# A helical minibinder against Streptomyces inositol monophosphatase

The starting design was a 79-residue minibinder that laid its first two helices against inositol monophosphatase from Streptomyces.

Target sequence: MRTWSGHRAHVTERTSTRGARTQALNPAGWPEELLTALHRQVFLMASMGCIVDLVTGRADAVVIAGPPMGYEDVAPLPVIVSEAGGRVTDLDGTSVLQGDMTVLATNGLLHEAMLDLVEGLPRSRDLHALDDAV

Starting design: SIKEFLKKKSDKLFVKLFRLFSEYVELAKGNEEAENKIVILFFEFNDAKEENDLSEEEMSELIEEYIPKIKEMIKEIQQ

Predicted structure:
Amino acid sequence: MRTWSGHRAHVTERTSTRGARTQALNPAGWPEELLTALHRQVFLMASMGCIVDLVTGRADAVVIAGPPMGYEDVAPLPVIVSEAGGRVTDLDGTSVLQGDMTVLATNGLLHEAMLDLVEGLPRSRDLHALDDAV
Amino acid sequence: SIKEFLKKKSDKLFVKLFRLFSEYVELAKGNEEAENKIVILFFEFNDAKEENDLSEEEMSELIEEYIPKIKEMIKEIQQ
């Protein structure tokens, strides 16, 4: 029973970003630099399962680079993912409720390395700045 | 920098492939059969990519194999 229950709601134990199954939510508008940086290190997939795949061990990480996420979409994620042994921040490594609607969710072991991959790369905030560039 | 981005042909091919994957995922939304098709294709692609340390040419060839596959799937779902 414990072993069976533990396997149902558990993130992976992958420690290397190379080949890490990483799901991109709503990736159509992602900057090419972000896609390329992730592709070179991880196995990047367009996701339909996202957080469910992370917490059931079918993926190692999930990346959300910006809109159209709302607070209702992000608010439950820290609890859901931490109960499965994972970790959630925005792409700057701070609380997902801090305002730019980006999310990094991982198995925990990959988290710092994944933050390093995406730090300084274009996000949805850069696209919003272009909105105002009249 | 731009020169780093243009350094690998396979990176440009992957961006093209991934845009097509993303397009199909949007078309398949709410269609369980279509969603299953893209999941299978993506696992096949990732298994091939992970199985060996692919050279730049091998990676390019792998990606070029998958571009027609996903294009055909997009065509079929748009009937």

On binder helix 1, Phe14 and Phe18 covered a largely hydrophobic patch around target Leu44, flanked by Asp11, which paired with target Arg40, and Arg19, which reached the target backbone. On helix 2, Phe42 rested against target Met45, and Lys49 against target His39. All structures and outcomes here were computed, and none was verified experimentally.

Each round made one or more substitutions in the best design so far, called the incumbent.

## Round 1: K49Y

K49Y, in helix 2, gave a far poorer predicted binder than the starting design. Lys49 had hydrogen-bonded to the backbone of target His39 and Val42, and to the His39 side chain. Tyrosine probably could not replace a flexible amine serving several acceptors, although the variant could not be placed reliably.

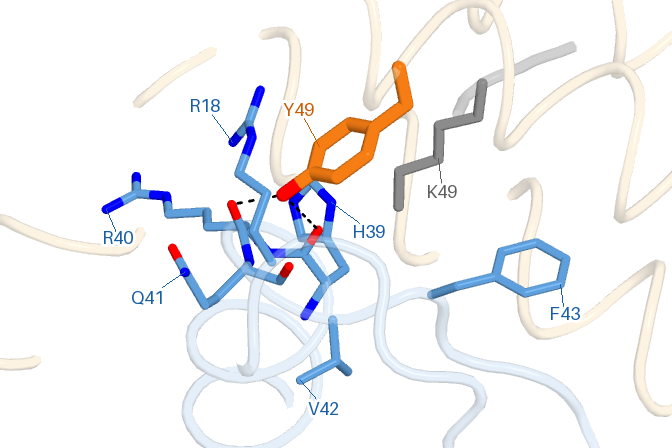
K49Y, with the old side chain in gray, the new in orange and target residues, including His39 and Val42, in blue. The close-ups each come from a single predicted structure, whose polar contacts are dashed; the discussion ignores those that don't recur across predictions.

## Round 2: S10Y

With S10Y, the design underperformed in silico. Ser10, on helix 1, had only grazed target His39. A large ring may have crowded that spot, but no trustworthy pose emerged to confirm this.

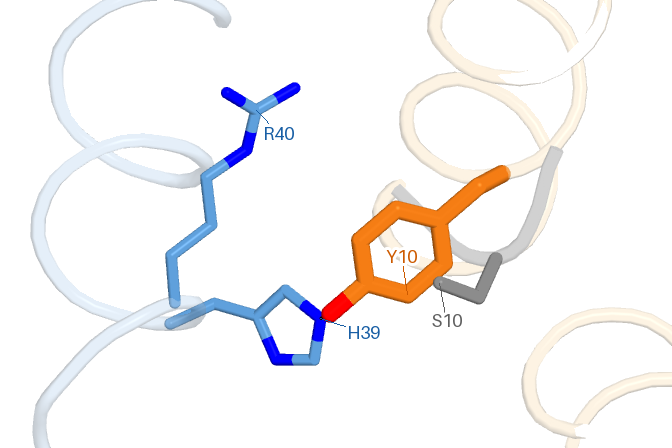
S10Y beside target His39 and Arg40.

## Round 3: K49H

K49H came out behind in the prediction, though less severely than K49Y. Its placement was also uncertain. Both results suggested that the pocket at target His39 and Val42 preferred lysine's reach and positive charge to a ring.

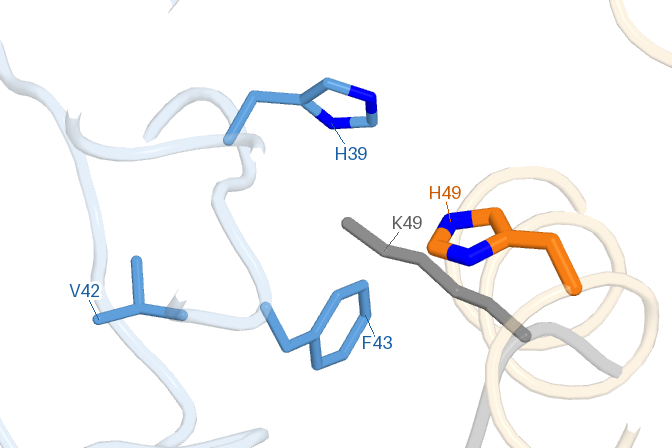
K49H with target His39, Val42 and Phe43.

## Round 4: R19D

R19D was predicted to diminish binding sharply. From helix 1, Arg19 had hydrogen-bonded to the backbone of target Pro27, Ala28 and Trp30. A short, negative aspartate cannot donate to backbone carbonyls, a plausible cause, though the variant's own contacts remained unresolved.

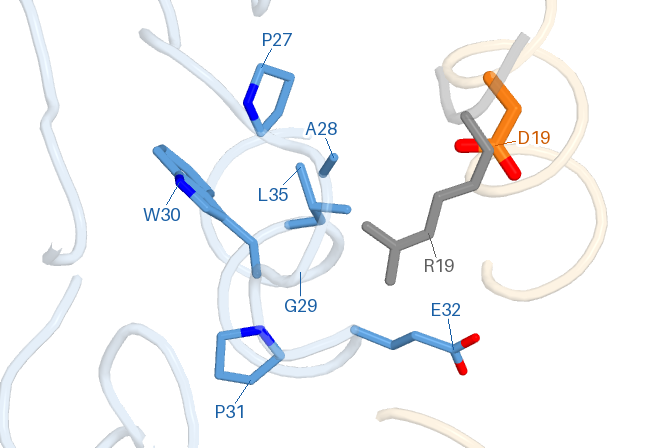
R19D near target Pro27, Ala28, Trp30 and Glu32.

## Round 5: F18L/S22T/E35K

The combination F18L/S22T/E35K fell far behind in the prediction and yielded no dependable pose. Binder Phe18 had nestled among target Ala24, Pro27, Leu35, Leu44, Met45 and Ala46, while Ser22 skimmed that patch's edge and Glu35 leaned on target Met48. Shrinking the central ring was the likeliest culprit, but it was not tested alone.

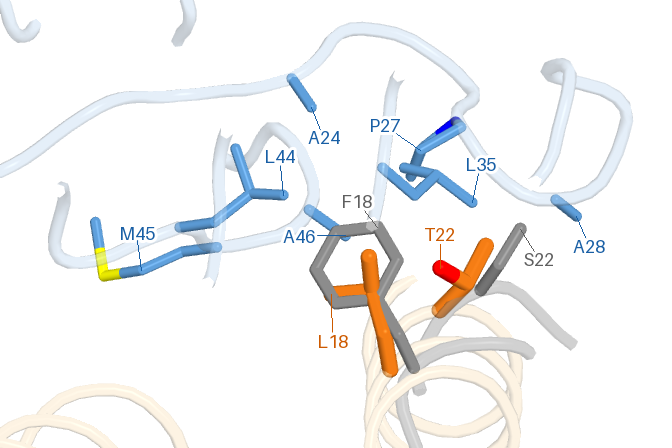
F18L/S22T amid target Pro27, Leu35, Leu44 and Ala46.

## Round 6: F5K

F5K produced a far better predicted binder and became the incumbent. Phe5, early in helix 1, had only brushed target Arg40, and Lys5 made no lasting contact with the target. Elsewhere, binder Glu56 gained a salt bridge to Arg40, and binder Lys7 settled against the same arginine despite their like charges. The benefit therefore seemed indirect: replacing an exposed hydrophobic ring may have changed how the binder sat.

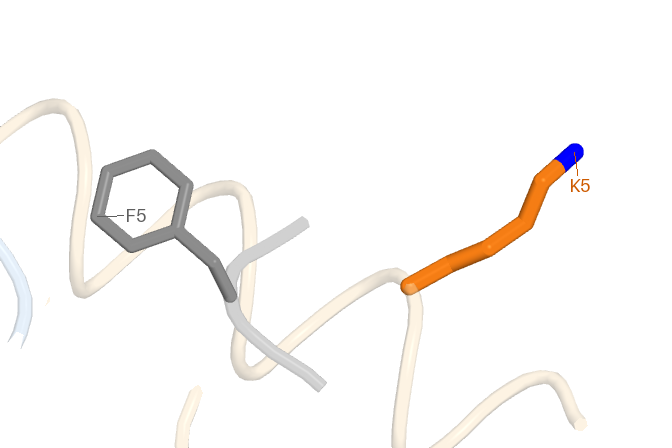
F5K, with the old binder laid onto the new pose and no target residue near enough to draw.

## Round 7: F42Q

F42Q was predicted to boost binding and was carried forward alongside F5K. On helix 2, Phe42 had lain against target Phe43, Met45 and Ala46. Glutamine kept the latter two contacts and hydrogen-bonded to the Ala46 backbone, while binder Asn46 gained a bond to the backbone of target Leu44. A slimmer side chain may have let the helix fit this strand more closely.

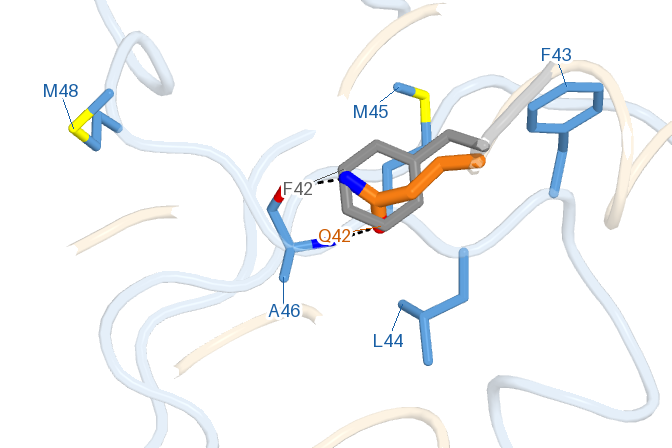
F42Q against target Phe43, Leu44, Met45 and Ala46.

## Round 8: Q42A

Q42A left predicted binding about the same, so Gln42 stayed. Alanine touched target Phe43, and both backbone hydrogen bonds from the previous round disappeared. This suggested that removing phenylalanine's bulk had mattered more than adding those bonds, although new links from binder Arg19 to target Pro27 and binder Glu50 to target Arg18 may have compensated.

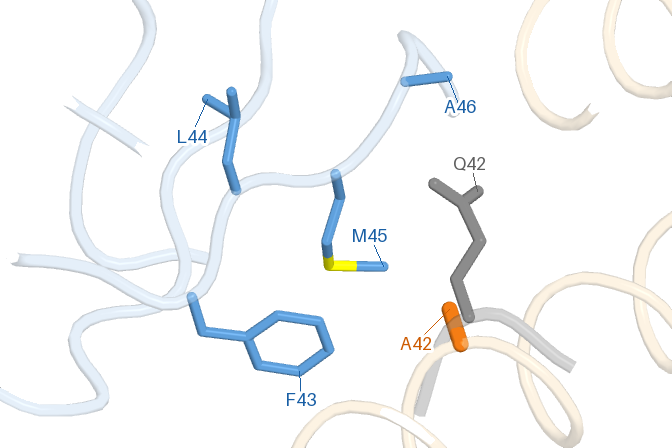
Q42A beside the target stretch from Phe43 to Ala46.

## Round 9: E35W/F43W/E56Y

Together, E35W/F43W/E56Y underperformed the incumbent in silico. Binder position 35 traded target Met48 for Ser47, and Trp43 retained phenylalanine's contacts with target Arg21, Phe43 and Met45. On helix 3, Tyr56 gave up the salt bridge to target Arg40. That lost charge pair could explain the decline, but so could the added bulk on helix 2.

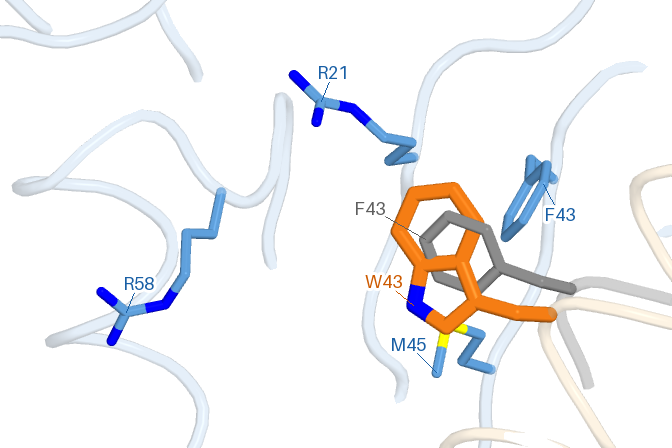
Binder F43W with target Arg21, Phe43, Met45 and Arg58.

## Round 10: D11G

D11G came out roughly level in the prediction and was not kept. Glycine surrendered Asp11's salt bridge to target Arg40 and most of its contact with target Thr36. Meanwhile, the backbone of binder Lys7 bonded to Arg40, and binder Lys12 paired with target Glu32, perhaps offsetting the loss.

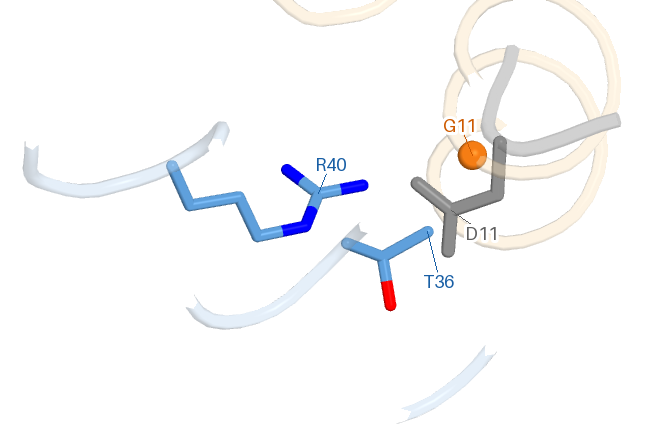
D11G near target Thr36 and Arg40.

## Round 11: F43Y/F45Y/M59L

F43Y/F45Y/M59L outperformed the incumbent in silico and replaced it. Binder Tyr43 still lay against target Arg21, Phe43 and Met45, and Leu59, like the methionine before it, met target His39. Tyr45 hydrogen-bonded to that histidine, whereas Phe45 had lacked a steady partner. The new hydroxyl was an appealing explanation, but no variant isolated it, and bonds from binder Lys49 to the His39 side chain and binder Asn46 to target Leu44 were lost.

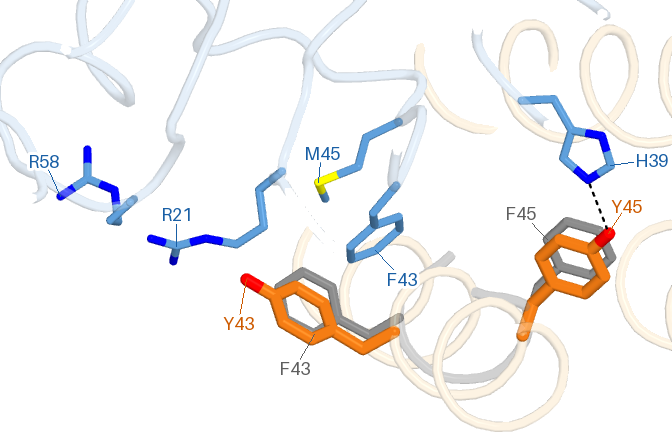
Binder F43Y/F45Y with target Arg21, His39, Phe43 and Met45.

## Round 12: S22I

S22I made no appreciable difference to predicted binding. Ser22, on helix 1, had scarcely reached target Pro27 and Ala46, while isoleucine rested on target Pro27 and Ala28. Extra hydrophobic contact at this rim apparently added little, and serine remained.

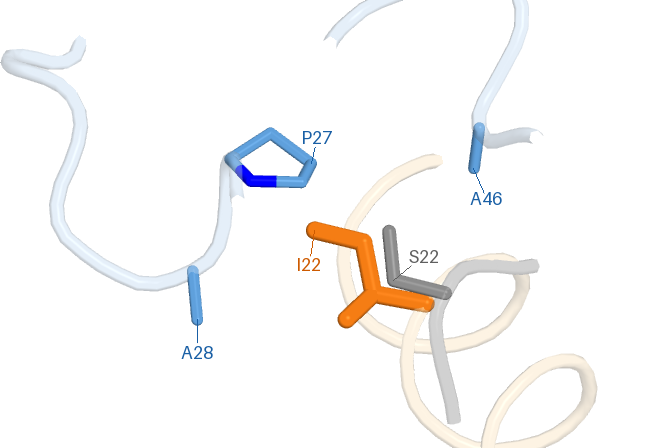
S22I beside target Pro27, Ala28 and Ala46.

## Round 13: F14N/V25A/N46Q

F14N/V25A/N46Q was a poorer predicted binder than the incumbent. Asn14 hydrogen-bonded to target His39 but lost phenylalanine's contact with target Leu44. Ala25 largely withdrew from target Ala46 and Met48, while Gln46 stayed on target Phe43. Hydrogen bonds from binder Tyr45 to target His39 and binder Lys49 to target Val42 also vanished. Thinner hydrophobic cover probably contributed, though the blame could not be divided.

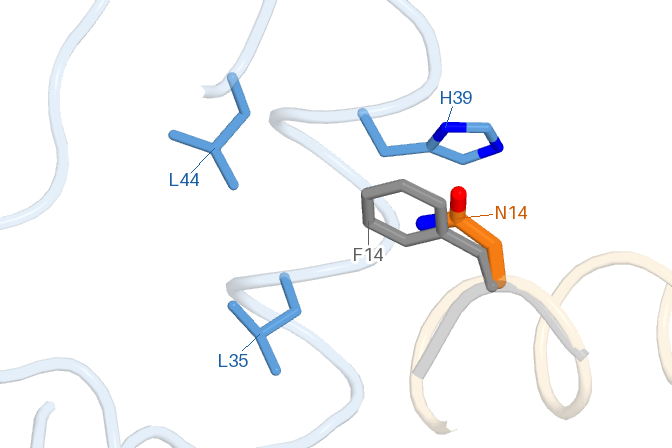
F14N among target Leu35, His39 and Leu44.

## Round 14: S22E

In silico, S22E performed much like the incumbent, which stayed. Glutamate lay against target Pro27 and hydrogen-bonded to the backbone of target Ala28. As with isoleucine, more contact here brought no evident advantage.

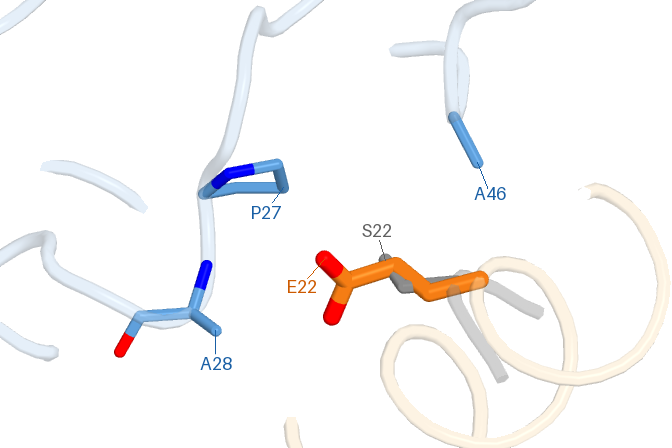
S22E with target Pro27, Ala28 and Ala46.

## Round 15: V25W

Predicted binding was essentially unchanged by V25W, and valine was retained. Late in helix 1, Val25 had touched target Ala46 and Met48, whereas tryptophan covered target Ser47 and Met48. This target loop seemed to accommodate bulk without rewarding it.

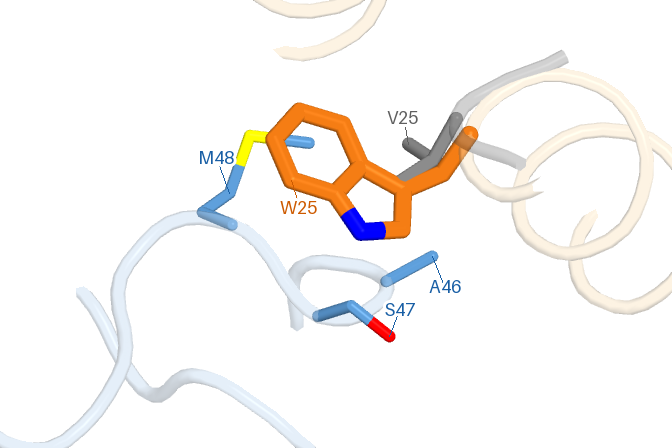
V25W against target Ala46, Ser47 and Met48.

## Round 16: D11E/V25F/E56D

D11E/V25F/E56D was predicted to diminish binding and was set aside. Glu11 still touched target Thr36 but lost the salt bridge to target Arg40, while Asp56 preserved its own. Phe25 met the same target residues as tryptophan had. Since both a lost bridge at position 11 and a ring at 25 had been tolerated separately, the contacts did not clearly explain this result.

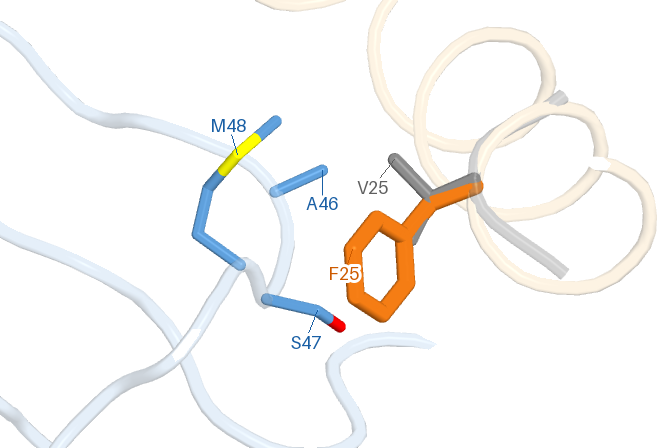
V25F beside target Ala46, Ser47 and Met48.

## The final design

The overall best design came from round 11. It carried F5K/F42Q/F43Y/F45Y/M59L and was a far better predicted binder than the start, with a confidently modelled interface.

Final sequence: SIKEKLKKKSDKLFVKLFRLFSEYVELAKGNEEAENKIVILQYEYNDAKEENDLSEEELSELIEEYIPKIKEMIKEIQQ

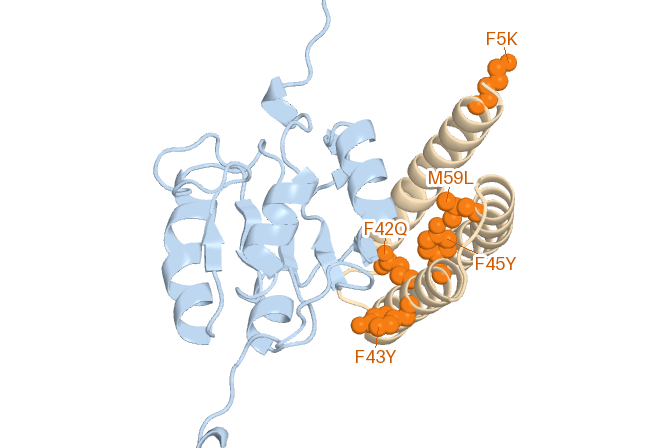
The final complex, with the target in pale blue, the binder in pale orange and side chains that differ from the start as orange spheres.

## What this target wants

The predictions favored a hydrophobic center, with binder Phe14 and Phe18 over the patch around target Leu44, although each was changed only in combination. Beside it, they favored long, positive side chains: Lys49 at the backbone of target His39 and Val42, and Arg19, which ended up paired with target Glu32.

The clearest single gains came from replacing phenylalanines, with lysine at binder position 5, off the interface, and glutamine at 42, where alanine served about as well. Binder Tyr43, Tyr45 and Leu59 were favored as a group, and an acidic residue at 56 appeared to suit target Arg40. Binder positions 11, 22 and 25 tolerated the single substitutions tried without benefit.

The predictions argued against rings at binder position 49, tyrosine at 10, aspartate at 19, and combinations that shrank the central phenylalanines or swapped the glutamates at 35 and 56 for bulky aromatics.